Nanobody design against 4-carboxymuconolactone decarboxylase

The target was 4-carboxymuconolactone decarboxylase from Campylobacterales.

Target sequence: MQTNNFILSGILASAMLVCFTQGADLAQELTKEAKEIKGDSRIFSGEVRVTMLFEKNAWRDFSGARVHFSPKARSAWHTHPAGQTLIVTQGVIYTGTKDGIVYKAEAGESIACPPNVDHWHGAGLESSGTHIALTQYDKDSNVVWGQKLSDEEYLQAIKQTEKRK

Starting nanobody, numbered sequentially rather than by an antibody scheme: EVQLVESGGGLVQAGGSLRLSCAASGRTDSIYSMGWFRQAPGKERTFVARITWSSGSTYYADSVKGRFTISRDNAKNTVYLQMNSLKPEDTAIYYCAARDAAGIGDEYQYWGQGTQVTVSS

Backbone model:
Amino acid sequence: MQTNNFILSGILASAMLVCFTQGADLAQELTKEAKEIKGDSRIFSGEVRVTMLFEKNAWRDFSGARVHFSPKARSAWHTHPAGQTLIVTQGVIYTGTKDGIVYKAEAGESIACPPNVDHWHGAGLESSGTHIALTQYDKDSNVVWGQKLSDEEYLQAIKQTEKRK
Amino acid sequence: EVQLVESGGGLVQAGGSLRLSCAASGRTDSIYSMGWFRQAPGKERTFVARITWSSGSTYYADSVKGRFTISRDNAKNTVYLQMNSLKPEDTAIYYCAARDAAGIGDEYQYWGQGTQVTVSS
């Protein structure tokens, strides 16, 4: 029995007005966008803007955020106990791991980081980038933050990547 | 900066009910979600319930599902915890907490001073 699309549907108020709202678990979720705010300087270097789109709930075991990096901006080193997928929506995003491998992803491309792999992501020296982050939880944790990426580490990673191109 | 003030704690008999409130003030426009944690004597602080500020989406610890209800009043910048069917093991200091979207993860940045809930048998 389809039970709850009738209670607040004002346009088709028929003999089915007696229908009832189901609990929050059954209703569609309207996630009003939280304000874009400055990223936490403890874990980001440079100008970073963050918009949380949604978080874990009773039926969704991952969170979503939109993150914009201005030129030279980047994250600290970190891991995701259940992995993370980035979808680049504007500009260019660089991501590197402790072994020194750095990927460059452009708008329309995606990068997935496996569980517990230490990595960073950010913009290039003269380019900005925006990505969506889809981050799965392992129980109640989806990220473990480490040390900030130093200016020297960042510059070496970007220069090596751009030299290859 | 966000300040959080809890109220509504007290002594109640097992099977009873209590309603906690948490009023937020300061830079409340940056809050993404608010929640409740509790700390029983001699134990670590544990999660109780969370509500997302804009969407009203809720999440509960297994130990309180069906007995506790978290809700919000955005006009008053206030979150409530309705606690029903209280048990002696619910005895704890209850803390209100809030997080903004500045960091990613499950870290809460703002904490109240706590309110005592005591459930007697």
């Amino acid at each position: 029995m389809q039970t709850n699309n009738f209670i607040l549907s004002g346009i088709l108020a028929s003999a089915m007005l007696v229908c009832f709202t189901q609990g929050a678990d059954l209703a569609q979720e309207l996630t009003k966008e939280a304000k874009e705010i400055k990223g936490d300087s403890r874990i980001f270097s440079g100008e970073v803007r963050v918009t949380m789109l949604f978080e874990k709930n009773a039926w969704r075991d991952f969170s979503g955020a939109r993150v914009h990096f201005s030129p030279k901006a980047r994250s600290a080193w970190h891991t995701h106990p259940a992995g993370q997928t980035l979808i680049v929506t504007q500009g260019v995003i660089y991501t590197g791991t402790k072994d020194g491998i750095v990927y460059k992803a452009e708008a329309g491309e995606s990068i997935a980081c496996p569980p517990n792999v230490d990595h960073w992501h950010g913009a290039g020296l003269e380019s900005s980038g925006t990505h969506i982050a889809l981050t799965q939880y392992d129980k109640d944790s989806n990220v473990v933050w480490g040390q900030k990426l130093s200016d020297e580490e960042y510059l070496q990673a970007i220069k090596q990547t751009e030299k290859r191109k | 900066e966000v300040q959080l003030v809890e109220s509504g704690g007290g002594l109640v008999q097992a099977g009873g009910s209590l309603r906690l409130s948490c009023a937020a003030s300061g830079r409340t426009d940056s809050i993404y979600s608010m929640g409740w944690f509790r700390q029983a004597p001699g134990k670590e602080r544990t999660f109780v319930a969370r509500i997302t500020w804009s969407s009203g989406s809720t999440y509960y610890a297994d130990s309180v599902k069906g007995r506790f209800t978290i809700s919000r009043d955005n006009a008053k910048n206030t979150v409530y915890l309705q606690m029903n069917s209280l048990k002696p093991e619910d005895t704890a200091i209850y803390y209100c907490a809030a997080r903004d979207a500045a960091g990613i993860g499950d870290e809460y940045q703002y904490w109240g001073q706590g309110t005592q809930v005591t459930v007697s048998s």

All structures and outcomes here were predicted by computation, not measured.

1. Y32H, in the binder's CDR1, was predicted to weaken binding. Y32 had rested against target M52 and E55 and hydrogen-bonded to the E55 backbone, whereas the mutant could not be placed reliably. The smaller, more polar histidine probably suited the methionine less well. The starting nanobody remained the working design.

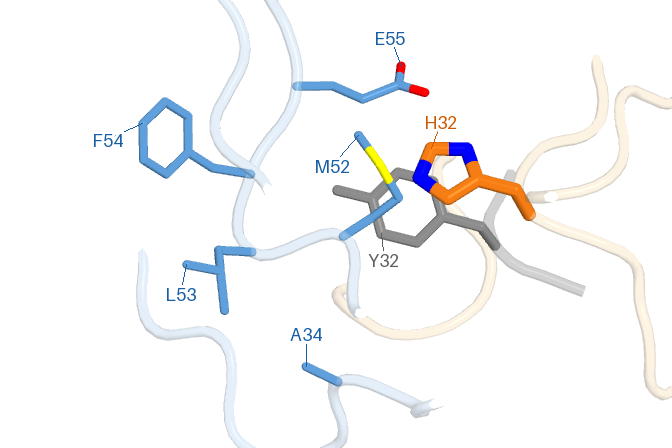
Y32H beside target A34 and M52 to E55, with the old side chain gray, the new one orange and target residues blue. Each close-up shows one of several predicted models, with close polar atoms joined by dashes; the text goes by what most predictions agree on, which may be fewer bonds.

2. Y32W/R99D underperformed in silico, with no dependable binding geometry. Besides enlarging the ring beside target M52, it replaced CDR3's salt bridge to target E55 with a like charge. Repulsion was a plausible cause, though the two swaps were not separated.

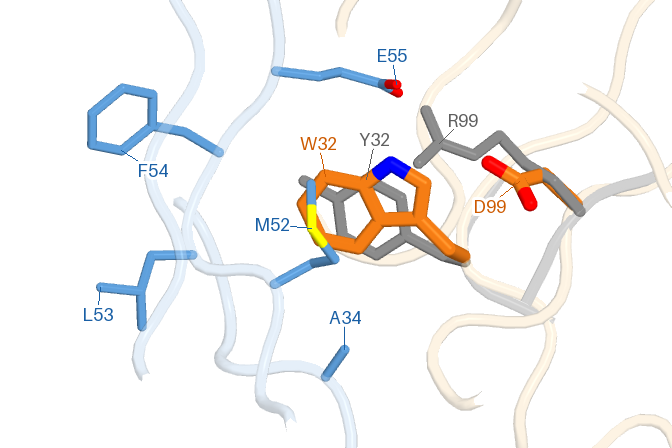
Y32W/R99D laid onto the working design's pose, near target M52, F54 and E55.

3. For D100T, in CDR3, the predicted effect was negative. D100 had only grazed target I37, and the mutant's placement was uncertain, so the contacts did not explain the result.

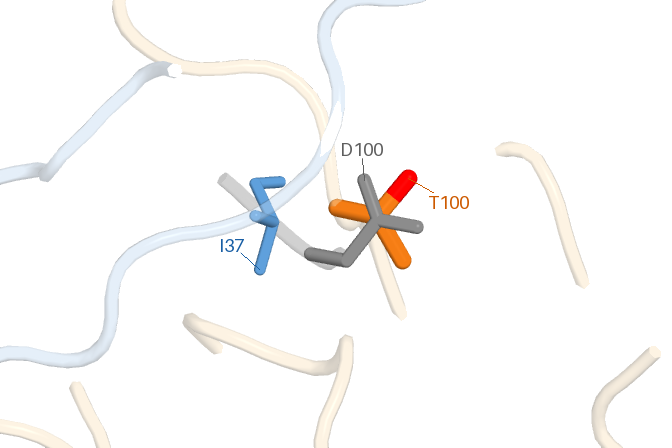
D100T with target I37.

4. Y32D/R99K was expected to be a weaker binder, and its position on the target was unresolved. Lysine kept the positive charge that had paired with target E55, but aspartate removed the ring and put an acid near that glutamate. Either swap could have contributed.

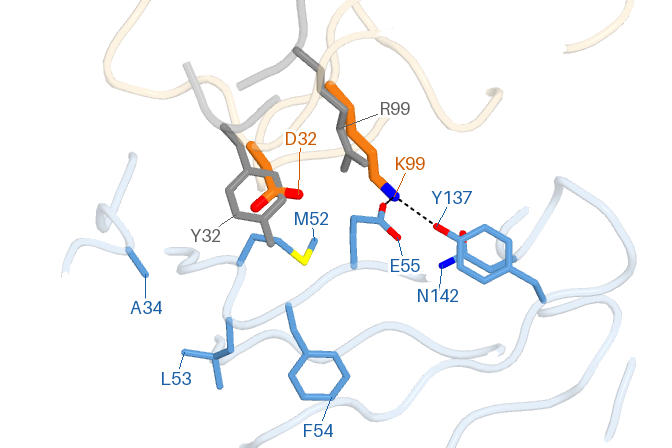
Y32D/R99K among target residues including M52, E55, Y137 and N142.

5. Y59E, in CDR2, was predicted to be harmful. The tyrosine had lain along target K56, N57 and A58, and no trustworthy pose emerged with glutamate. Despite the nearby lysine, a charged side chain may have been a poor cover for this loop.

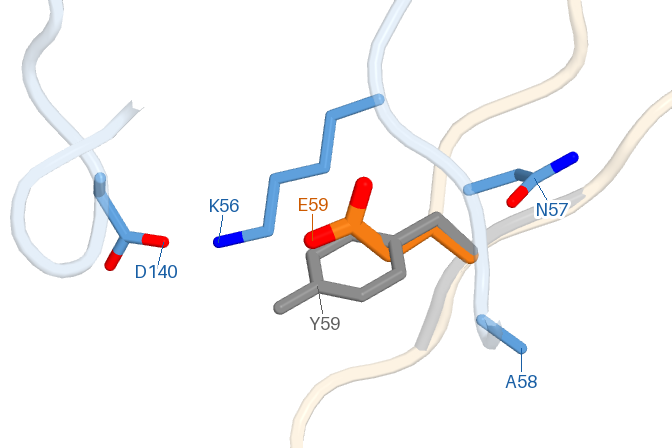
Y59E overlaid on the working design's pose, with target K56, N57, A58 and D140.

6. R50G/T52Q was predicted to weaken binding. Both CDR2 residues had held target E55, R50 by a salt bridge and T52 by a hydrogen bond, and R50 had also bonded to the backbone of target K56. The mutant lacked a reliable pose, plausibly because this polar network was disrupted.

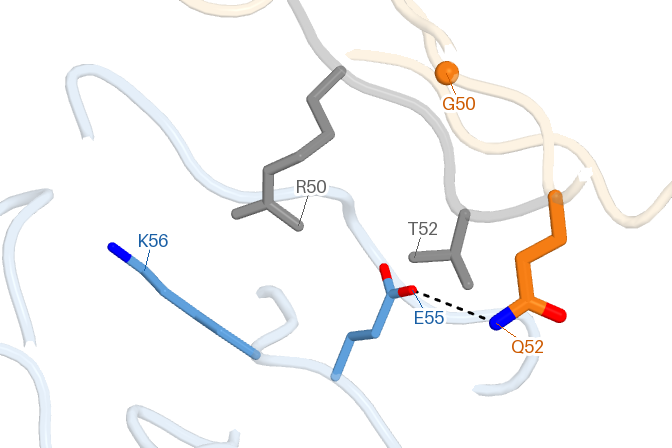
R50G/T52Q with target E55 and K56.

7. Y32F outperformed the working design in silico and replaced it. Losing the hydroxyl cost the hydrogen bond to the target's E55 backbone, but the ring still met M52 and E55 and now touched F54. This largely hydrophobic patch seemed to value the ring more than the bond.

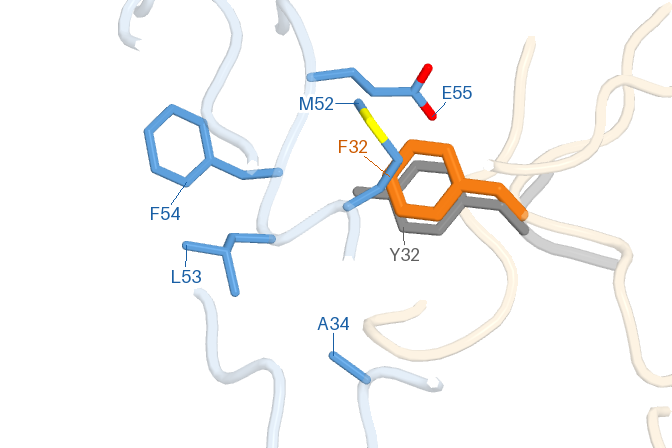
Y32F beside target M52, F54 and E55.

8. S55N/Y59L was predicted to strengthen binding, and both swaps were kept. Binder S55 had simply leaned on target E29, while the longer asparagine touched and hydrogen-bonded to both E29 and T31, as suits an amide beside a polar loop. Binder L59 retained only target N57 of the tyrosine's partners, and binder T52 settled against target E55. The new hydrogen bonds may have driven the gain, but neither swap was tested alone.

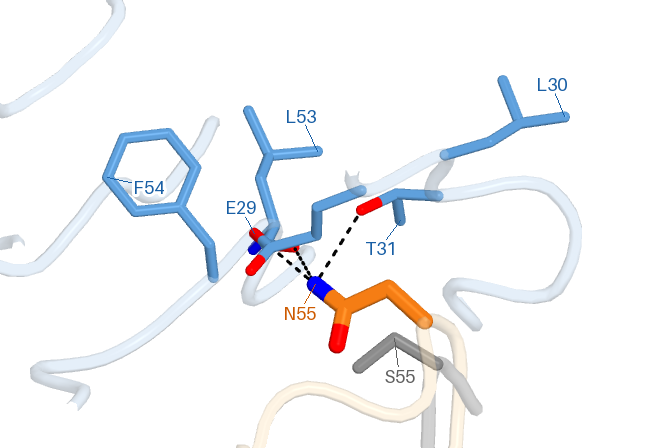
S55N with target E29, L30, T31, L53 and F54.

9. F32W/L59I had a strongly negative predicted effect. Binder F32 had contacted target M52, F54 and E55, and binder L59 target N57, but the mutant could not be positioned with confidence. Tryptophan may have been too bulky, consistent with mutant 2, although isoleucine's branching near the backbone could also have mattered.

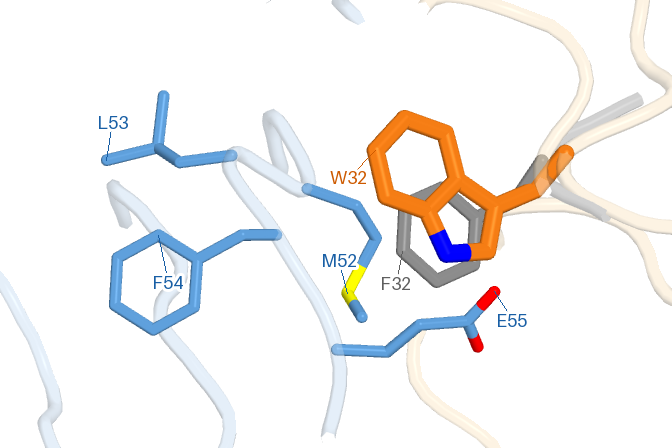
F32W beside target M52, L53, F54 and E55.

10. G103Y, in CDR3, was predicted to be helpful and joined the working design. Glycine had offered a backbone hydrogen bond to target W145, whereas tyrosine lay against D40, R42, I43 and W145. Binder I104 took up the bond to W145 and shifted from target D40 to the hydrophobic F44 and V50. Binder A101 and A102 lost packing against target I37 and D40, respectively, but the added ring and the better-matched surroundings of I104 apparently outweighed that.

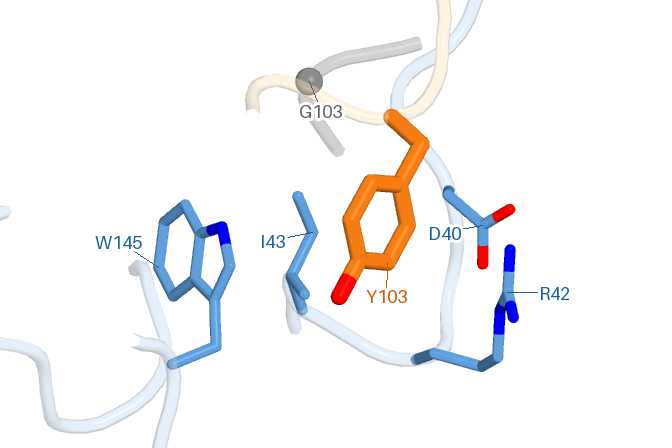
G103Y with target D40, R42, I43 and W145.

11. D29H/A102L was expected to be a much weaker binder, and its pose was uncertain. Binder D29 had by then only brushed target K35 and I37, while binder A102 shared a backbone-to-backbone hydrogen bond with target D40. Such a close approach may have left no room for leucine, though the histidine could not be ruled out.

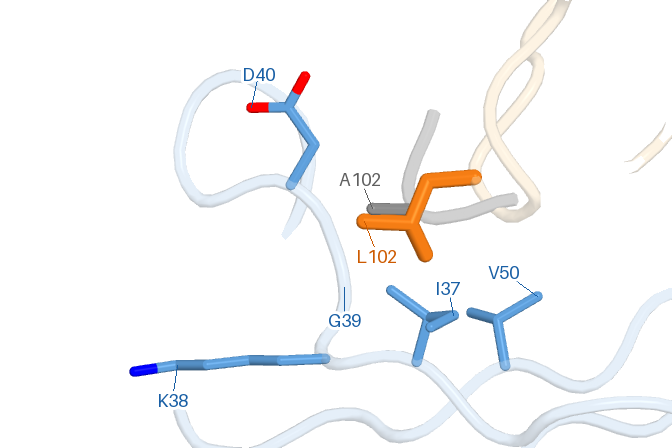
A102L near target I37 to D40 and V50.

12. With W53L/E107Q, the predicted effect was positive, and both swaps were carried forward. Binder position 53 skimmed target E33 before and after, and position 107 had no stable target contact in either form. Elsewhere, binder D29 regained a salt bridge to target K35, and binder A101 and I104 picked up packing against target I37 and W145, respectively. The benefit was perhaps indirect, since contacts at the swapped positions did not account for it.

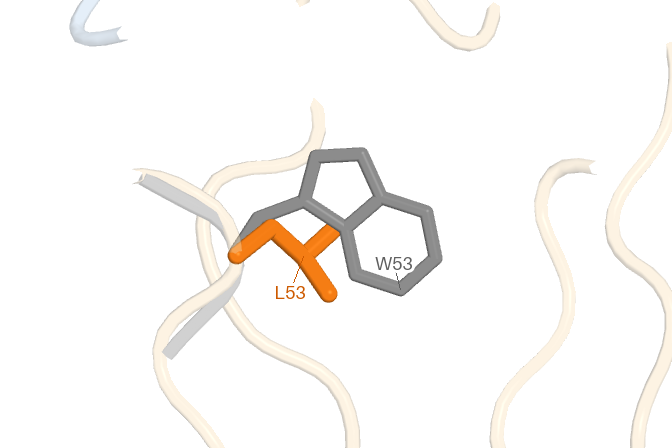
W53L, with no target residue close enough to be drawn.

13. T52N/A101L underperformed by a wide margin in silico. Binder N52 kept the threonine's contacts with target E55, and L101 reached beyond target I37 to V50, T51 and M52. However, binder D29 lost its salt bridge to target K35, and binder S54 came away from target E33 and A34. The larger side chains may have nudged the neighboring loops out of place.

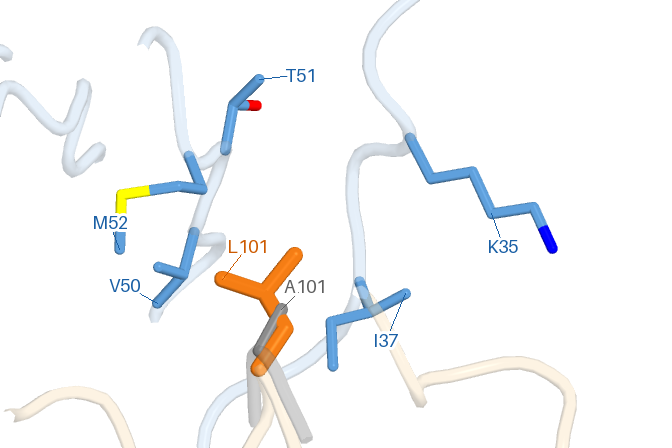
A101L with target K35, I37, V50, T51 and M52.

14. S30W, in CDR1, was predicted to be harmful. Like serine, tryptophan touched only target I37. Binder A101 gained contact with target M52, but binder S54 and I104 lost packing against target A34 and W145, respectively, and binder D106 lost its hydrogen bond to target S141. The extra bulk seemed to disturb the fit elsewhere.

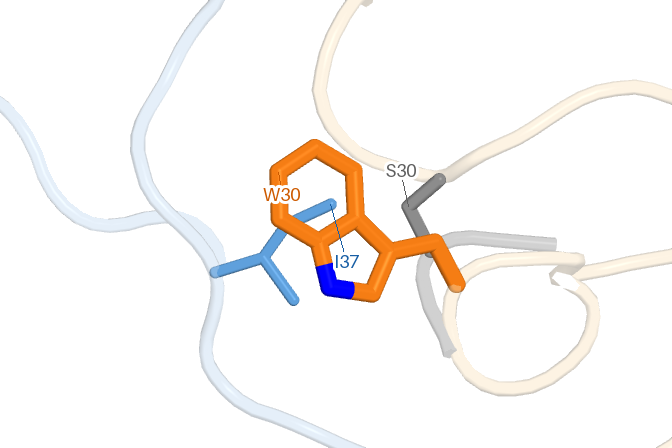
S30W with target I37.

15. R50D/A101W was predicted to weaken binding greatly, and no reliable complex emerged. An acid replaced the arginine that had engaged target E55 and the K56 backbone, and a large ring replaced the alanine against target I37. Repulsion, crowding or both could have been responsible.

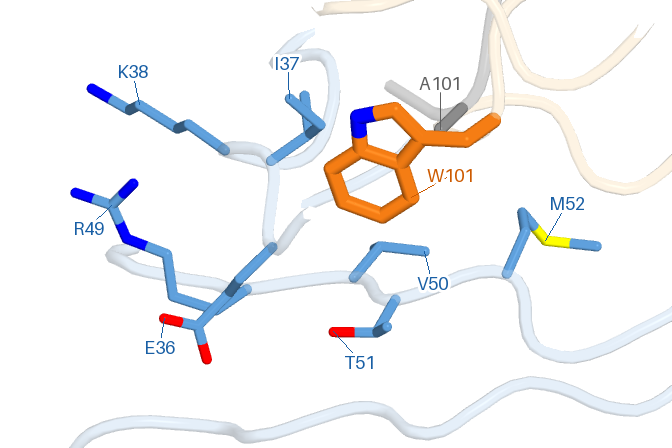
A101W laid onto the working design's pose, near target E36 to K38 and R49 to M52.

The best design overall was mutant 12, which carried Y32F/W53L/S55N/Y59L/G103Y/E107Q. It had a confidently predicted interface and was expected to be a much stronger binder than the starting nanobody.

Final sequence: EVQLVESGGGLVQAGGSLRLSCAASGRTDSIFSMGWFRQAPGKERTFVARITLSNGSTLYADSVKGRFTISRDNAKNTVYLQMNSLKPEDTAIYYCAARDAAYIGDQYQYWGQGTQVTVSS

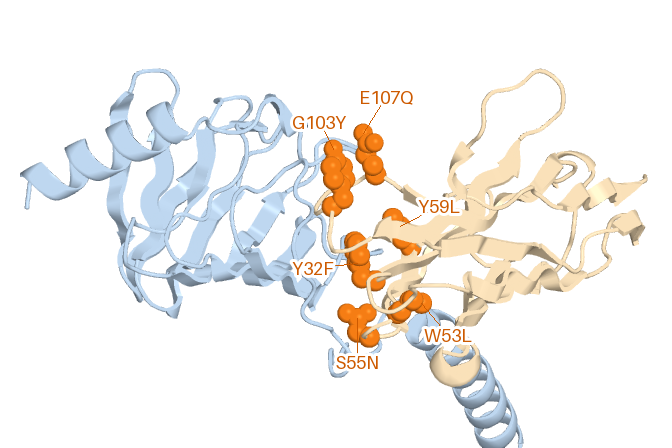
The whole final complex, with the target pale blue, the binder pale orange and side chains that differ from the start as orange spheres.

The predictions favored a binder that surrounded target E55 with positive charges (R50, R99) and small hydrogen-bonding side chains (S33, T52). They also favored phenylalanine at binder position 32 against target M52, tyrosine at 103 against target D40 and R42, and a hydrophobic I104 among target F44, V50, M52 and W145. An amide at binder position 55, facing target E29 and T31, was favored together with L59, as was L53 together with Q107.

They disfavored histidine at binder position 32, glutamate at 59, threonine at 100 and tryptophan at 30. On the less certain evidence of paired swaps, they also argued against acids near target E55, tryptophan at binder position 32, and bulky replacements for binder A101 and A102.